The target was the DUF3221 domain-containing protein from Paenibacillus lentus.

Target sequence: MILVVKNHVTDLKNKSIEKIIEEADPNAIWITTDRATYDSILIGDHVKIKDIGTVLQSYPGQTKGKVTKME

Starting minibinder sequence: GVEVKSLKEVLKIIEEFKRRKDIKVLAADLDVIEKKDGIIRAILTIIYEENGRERVRKFELTLSRDEYMKLWNAAMKVANEIYLKGMFVAVKQ

A model of the two together, with the target as the first chain:
């Protein structure tokens, strides 16, 4: 799974996942992707999401979807 | 302009955008501008094409957290790309 947050959370490589989730509240979601997508996306990449399934009522949210890197 | 609307009104507008053949939603973004005492003030921006012409609508809403999550889910389903403000950044586990 890939965690995605809105881009106002900065300094991602120096923060724990727990800290990033806290700072992004309420704009964080776990997205289940295929392995190829997971392997191609790097921390800090700007991404877009589509084909979102049902989002679990949790924080962060949880869903399936397509994640693609933005150029 | 920003249009001040209730969640119910905005959800109806989103459903109308999904039904209309002459509308193609290009992007949506939902920004939190204030959180206080369990209340979220947010702006939803929808960028869409209507009869080949690009248009933008912005809605301001005051929501509980549960209402915000409902709106978030609705907006995510109509948008193919979230390009403008609120671009997502990958973190990974």
């Amino acid at each position: 799974m890939i965690l995605v947050v809105k881009n106002h959370v900065t300094d991602l490589k120096n923060k724990s996942i727990e800290k990033i989730i806290e700072e992004a509240d309420p704009n964080a979601i776990w997205i289940t992707t295929d392995r190829a997508t997971y392997d191609s996306i790097l921390i800090g990449d700007h991404v877009k999401i589509k084909d979102i399934g049902t989002v679990l009522q949790s924080y962060p949210g949880q869903t399936k979807g397509k994640v693609t890197k933005m150029e | 302009g920003v249009e001040v609307k209730s969640l119910k009104e905005v959800l109806k507008i989103i459903e109308e955008f999904k039904r209309r053949k002459d509308i193609k939603v290009l992007a949506a973004d939902l920004d939190v501008i204030e959180k206080k005492d369990g209340i979220i003030r947010a702006i939803l921006t929808i960028i869409y094409e209507e009869n080949g012409r690009e248009r933008v609508r912005k809605f301001e809403l005051t929501l509980s957290r549960d209402e915000y999550m409902k709106l978030w889910n609705a907006a995510m389903k109509v948008a193919n790309e979230i390009y403008l403000k609120g671009m997502f950044v990958a973190v990974k586990q």

All structures were predicted, and every binding outcome was computed from them rather than measured.

The first mutant changed binder Tyr83 to His and Ala90 to Val, a pair predicted to be tolerated. His83, in a loop, only grazed the target. In the binder's last strand, Ala90 had made backbone hydrogen bonds with target Gly44 and Asp45, whereas Val90 paired with target Leu3 and packed against Leu3, Val5, Leu12 and Ile20. This hydrophobic contact brought no net gain, and the starting sequence remained the working design.

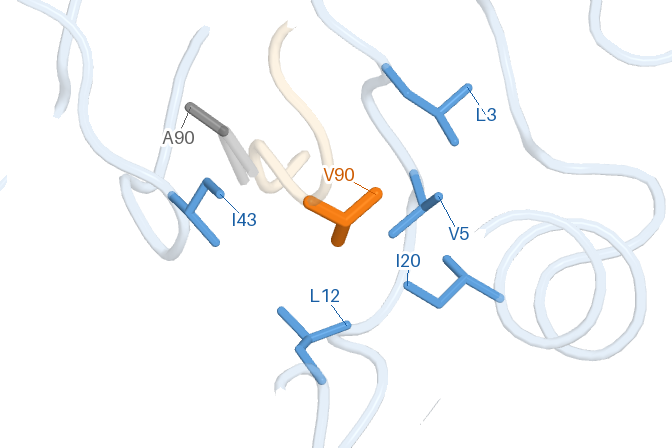
Ala90 to Val near target Leu3, Val5, Leu12 and Ile20, with the old binder laid onto the new pose (old side chain gray, new orange, target blue). Each close-up shows one of several predicted models, with close polar atoms joined by dashes; the discussion ignores those that don't recur across predictions.

Changing Asn73 to Asp, Gly86 to Gln, Val91 to Glu and Lys92 to Ile was predicted to be damaging. No reliable pose emerged, and the mutant was dropped. Val91 had rested against target Leu3, Leu12 and Ile20, a nonpolar patch that probably suited a carboxylate poorly, although any of the four changes could have contributed.

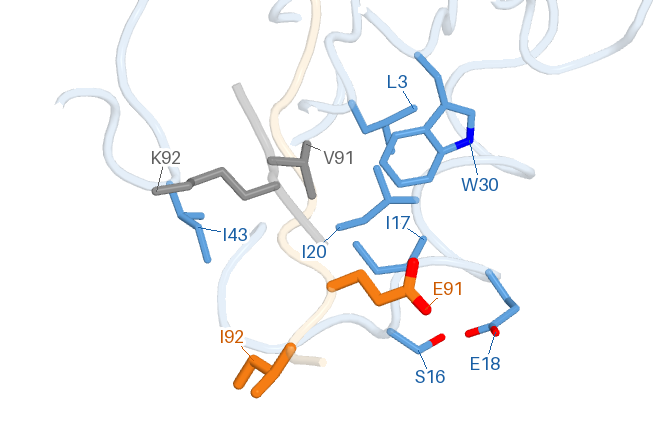
Val91 to Glu and Lys92 to Ile, laid onto the earlier pose near target Leu3, Ile20, Trp30 and Ile43.

Two loop changes, Glu81 to Lys and Lys85 to His, were also predicted to be damaging and were discarded. Glu81 had lacked a consistent partner, and Lys85 had only brushed target Lys6. The mutant could not be placed confidently, so the contacts left the loss unexplained.

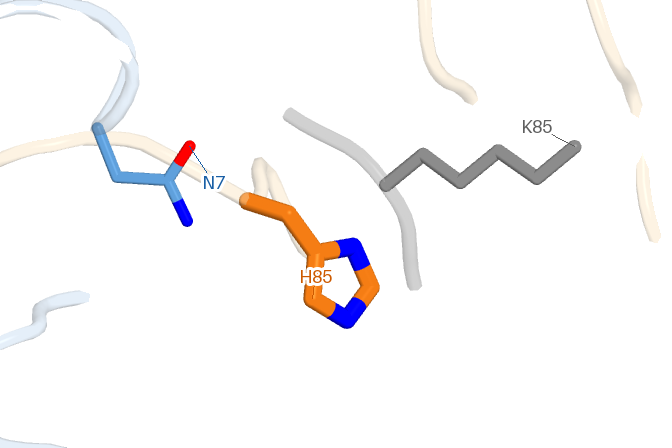
Lys85 to His, laid onto the earlier pose near target Asn7.

Asn73 to Trp, in the binder's second helix, was predicted to be advantageous. Asparagine had touched target Val55, while tryptophan reached both Val55 and Gln57. Along the same helix, Met69 gained contact with target Tyr59, and Lys77 with target Ile52. The broad indole ring probably covered more of this surface and helped seat the helix. This mutant became the working design.

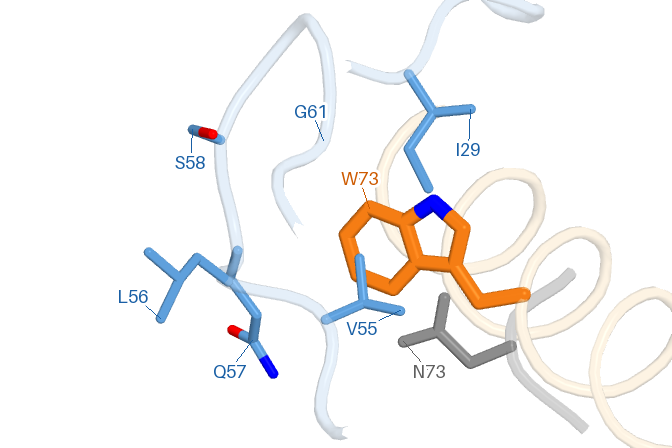
Asn73 to Trp near target Ile29, Val55 and Gln57.

Arg65 to Met with Val89 to Ala was predicted to be strongly damaging and was rejected, with no dependable pose. Arg65, on the second helix, had formed a salt bridge with target Asp25, and Val89 had packed against target Val5, Asn7, Leu12 and His46. The lost charge, the smaller strand side chain or both could have been responsible.

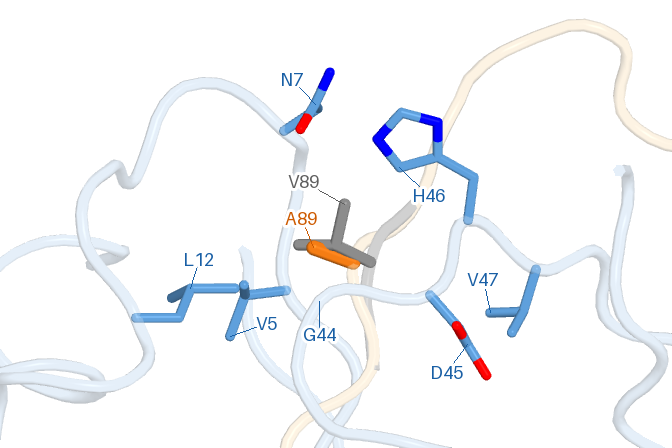
Val89 to Ala near target Val5, Asn7, Leu12 and His46.

The next mutant, Arg65 to Tyr with Trp72 to Met, was likewise predicted to be severely damaging. Tyrosine could not replace the salt bridge to target Asp25, and methionine removed a ring that had lain against target Asn27, Ala28 and Ile29. The pose was uncertain, the two effects could not be separated, and the working design stood.

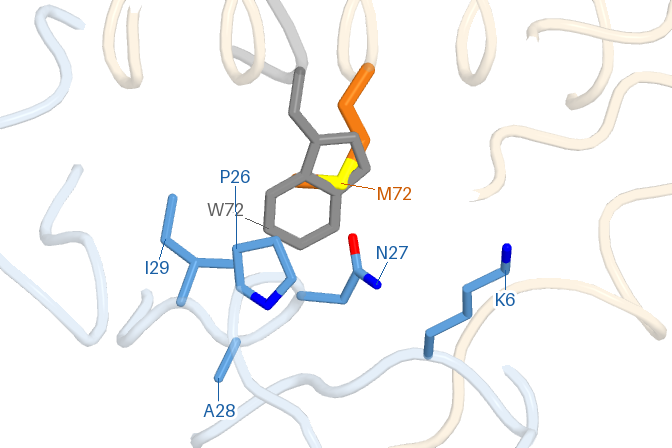
Trp72 to Met near target Asn27, Ala28 and Ile29.

Arg65 to Lys and Phe88 to Tyr together were predicted to be advantageous. Lysine kept the salt bridge with target Asp25 and the contact with Tyr59, and added Pro26. Tyr88 preserved backbone pairing with target Val47 and extended its packing from Val4 and Ile49 to Lys6 and Val47. Elsewhere, binder Glu81 gained a salt bridge with target Lys48, and binder Ile40 met target Pro26. Either conservative change might have improved the fit, and both were carried forward.

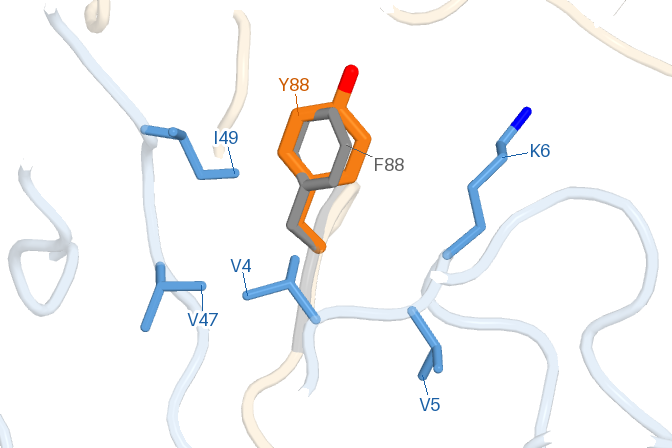
Phe88 to Tyr near target Val4, Lys6, Val47 and Ile49.

A mutant combining Leu30 to Val, Lys65 to Tyr, Tyr68 to Phe and Val89 to Asn was predicted to be strongly damaging. It gave no trustworthy pose and was set aside. Plausible causes included losing the charge facing target Asp25, losing Tyr68's hydrogen bond to target Asn27, and placing a polar amide beside target Val5 and Leu12.

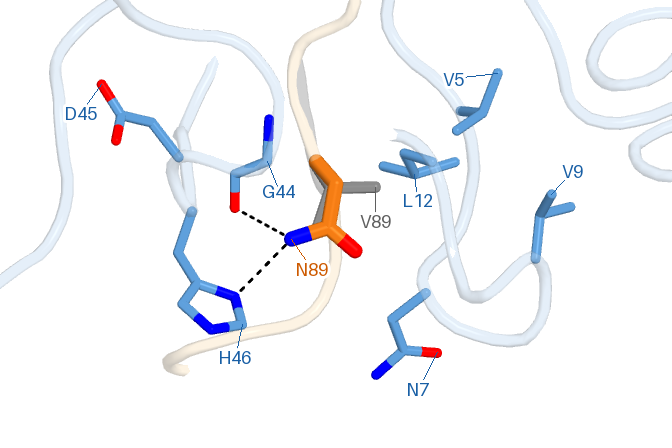
Val89 to Asn near target Val5, Asn7, Leu12 and His46.

Trp72 to Met, Met76 to Leu, Glu81 to Gly and Gly86 to Asp were predicted to be advantageous as a group, and all entered the working design. Of tryptophan's target contacts, Met72 kept only Ile29, while position 76 moved from target Ile29 to Ile52. The loop changes gave up a salt bridge with target Lys48 and a hydrogen bond to Asn7. Meanwhile, binder Trp73 traded target Gln57 for Ile52 and Gln62, and binder Lys35 gained a salt bridge with target Asp25. Repacking of the helix may have outweighed the losses. The result also suggested that Arg65 to Tyr had been the liability in the earlier Met72 mutant.

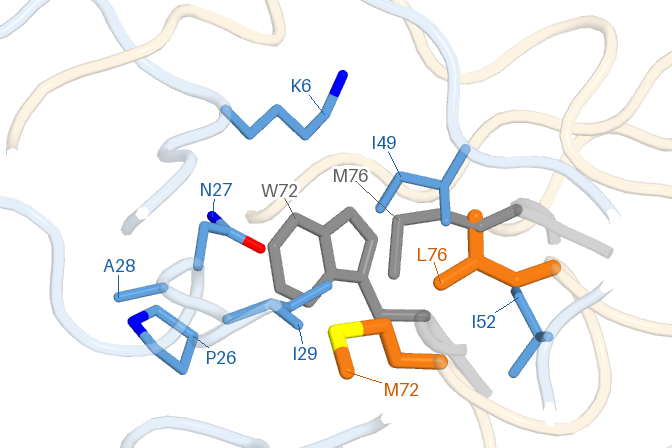
Trp72 to Met and Met76 to Leu near target Asn27, Ile29 and Ile52.

Changing Tyr68 to Ile, Leu84 to Arg, Val89 to Tyr and Gln93 to Leu was predicted to be severely damaging. In the working design, the last strand's modelled pairing had shifted by about one residue, setting Val89 against target Ile2, Leu42, Ile43 and Val47, where tyrosine may have been too bulky. Ile68 also lacked a hydroxyl to bond with target Asn27. No pose was reliable enough to check either idea, and nothing was retained.

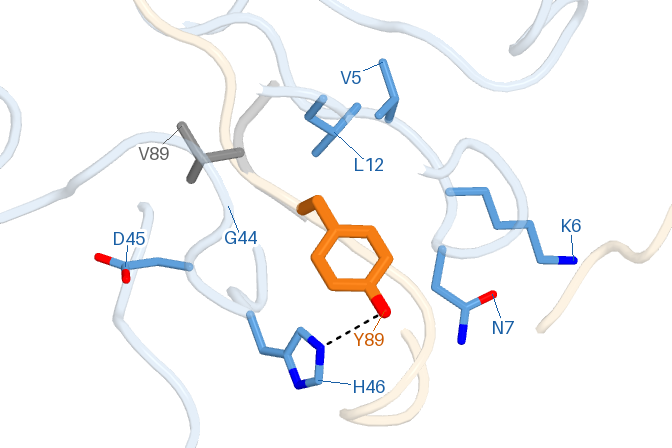
Val89 to Tyr near target Val5, Gly44, Asp45 and His46.

On its own, Trp73 to Asp was predicted to be strongly damaging. Tryptophan had spanned target Ile29, Ile52, Val55, Gly61, Gln62 and Thr63. Aspartate reached only Val55, hydrogen bonding to its backbone, and binder Met72 lost its hold on target Ile29. A small charged group apparently could not replace broad aromatic packing, so Trp73 stayed.

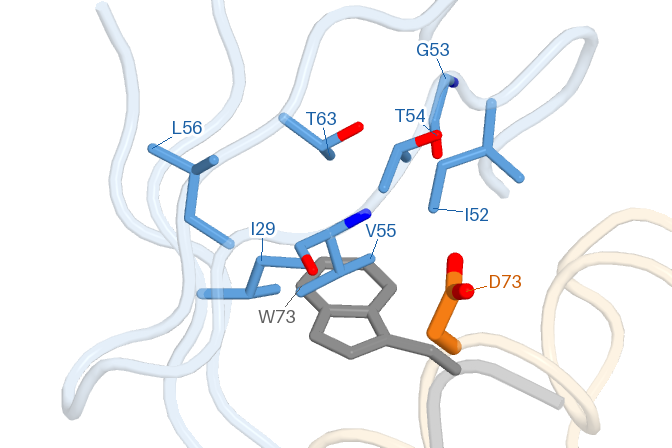
Trp73 to Asp near target Ile29, Ile52, Val55 and Thr63.

In the first strand, Val32 to Ile was predicted to be tolerated. Both side chains lay against target Pro26, which seemed to accept either size. New contacts from binder Lys65 to target Pro26 and binder Met69 to target Ser58 brought no clear benefit, and the change was not adopted.

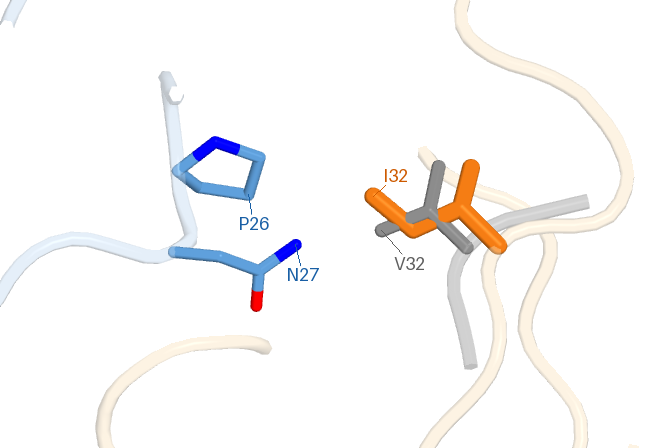
Val32 to Ile near target Pro26 and Asn27.

Val78 to Leu, in the second helix, was predicted to be neutral. Neither residue engaged the target consistently, which probably explained the indifference, and the working design kept valine.

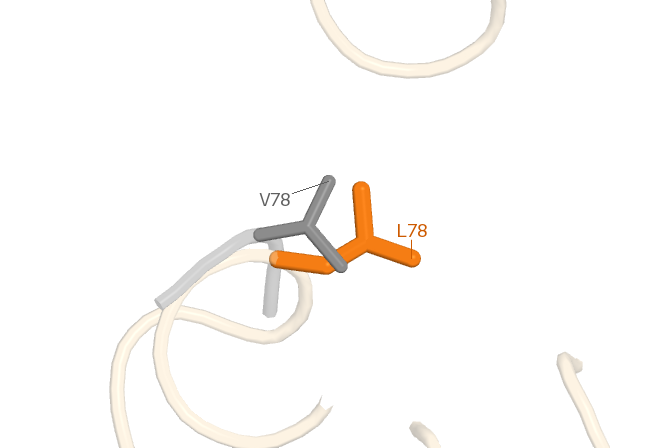
Val78 to Leu, with no target residue close enough to be drawn.

Glu50 to Lys with Ile82 to Val was also predicted to be tolerated. Position 50, in the second strand, had no lasting target contact with either charge, and shortening loop residue 82 removed only a glancing touch on target Lys48. Neither change was kept.

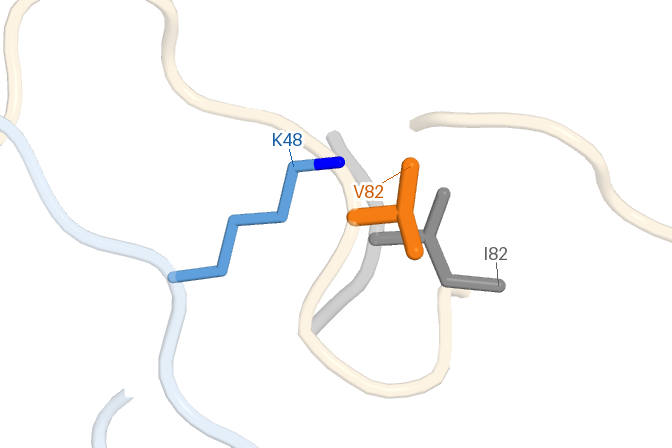
Ile82 to Val near target Lys48.

The combination of Leu30 to Gln, Lys65 to Ile, Lys77 to Ile and Ala90 to Lys was predicted to be severely damaging and was dropped. Position 65 lost target Asp25 and Tyr59, position 77 lost target Ile52, and binder Asp31 lost its salt bridge with target Lys6. Ala90 had paired with target Leu3 beside Val5 and Leu12, but Lys90 lay against target Tyr38 and Ile41, perhaps because its charge did not suit the original hydrophobic site.

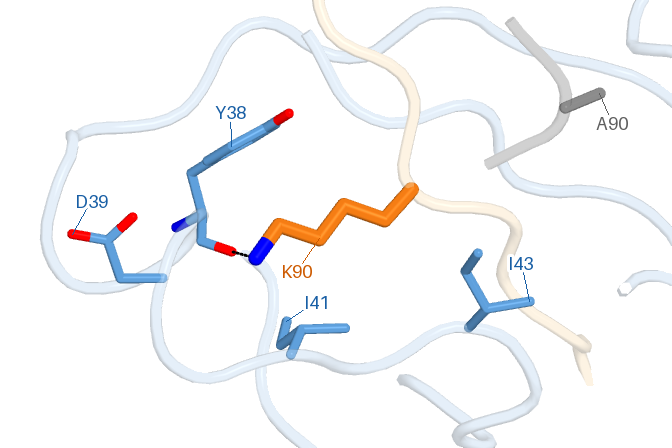
Ala90 to Lys near target Tyr38 and Ile41, with the old binder laid onto the new pose.

Val32 to Ile, Lys65 to Asn, Asp86 to His and Val89 to Leu made a mutant predicted to be strongly damaging. It had no convincing pose and was not retained. Since Ile32 had been tolerated alone and Asp86 had only skimmed the target, suspicion fell on the missing charge opposite target Asp25 and the altered side-chain shape at binder position 89.

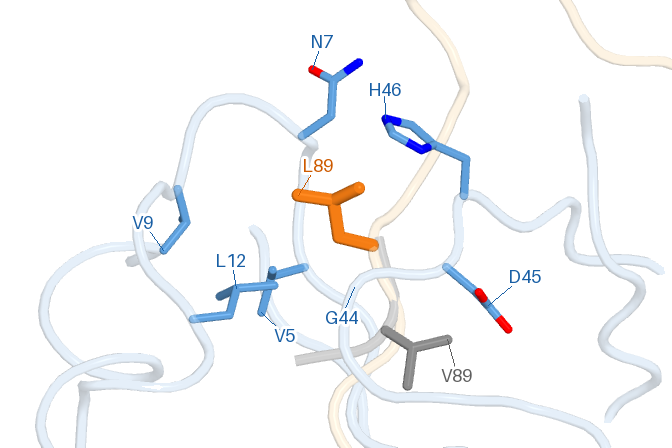
Val89 to Leu near target Val5, Gly44, Asp45 and His46.

Together, Asp29 to Leu, Lys85 to Arg, Tyr88 to Phe and Ala90 to Met were predicted to be severely damaging. Phe88 and Met90 kept their backbone pairing and even added contacts, with target His8 and with target Val9 and Ile20, respectively. However, Leu29 gave up the salt bridge with target Lys6, and binder Lys35 lost its bridge to target Asp25. The extra packing apparently could not compensate, and the working design was left unchanged.

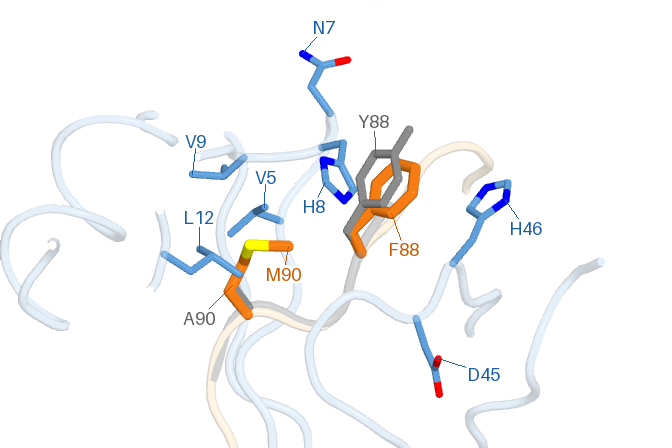
Tyr88 to Phe and Ala90 to Met near target Val5, His8, Val9, Leu12 and His46.

Tyr83 to Arg was predicted to be tolerated. Tyrosine had no regular partner, whereas arginine reached from the loop to target Met70. Binder Asn80 gained contacts with target Lys50 and Asp51, while binder Gln93 lost target Ile17. These shifts seemed to balance, and the change was not taken up.

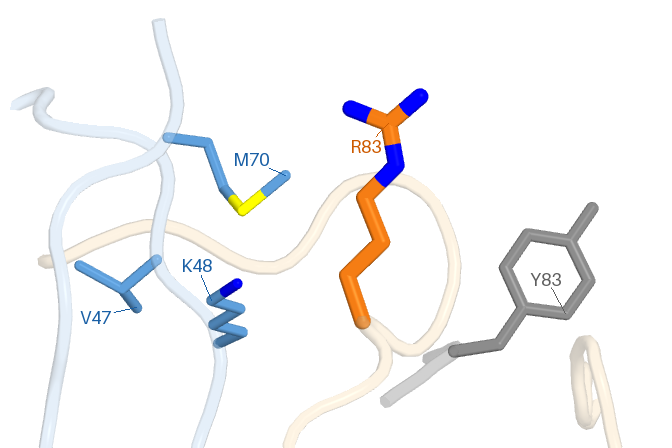
Tyr83 to Arg near target Val47, Lys48 and Met70.

The best design carried Arg65 to Lys, Trp72 to Met, Asn73 to Trp, Met76 to Leu, Glu81 to Gly, Gly86 to Asp and Phe88 to Tyr. It was predicted to bind far better than the start, through a confidently modelled interface.

Final sequence: GVEVKSLKEVLKIIEEFKRRKDIKVLAADLDVIEKKDGIIRAILTIIYEENGRERVRKFELTLSKDEYMKLMWAALKVANGIYLKDMYVAVKQ

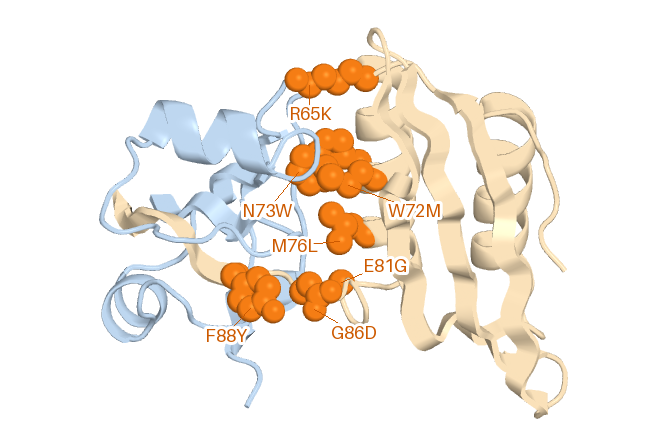
The final complex, with the target pale blue, the binder pale orange and side chains differing from the start as orange spheres.

The predictions most clearly favored a large aromatic at binder position 73, covering target Ile29, Ile52 and Val55 and flanked by hydrophobic Met72 and Leu76. They also favored a positive charge at position 65, facing target Asp25. Every mutant without it fared much worse, although each carried other changes. With the same caveat, they supported keeping binder Asp29 and Asp31 opposite target Lys6, and binder Tyr68 bonded to target Asn27.

Binder residues 87 to 93 carried the backbone pairing with the target, and there the predictions favored Tyr88 followed by compact nonpolar side chains at 89 to 91. They argued against aspartate at 73 and, less conclusively, against replacing Val89 or placing a charge at 90 or 91. The changes tried at binder positions 32, 50, 78, 82 and 83 offered no predicted gain.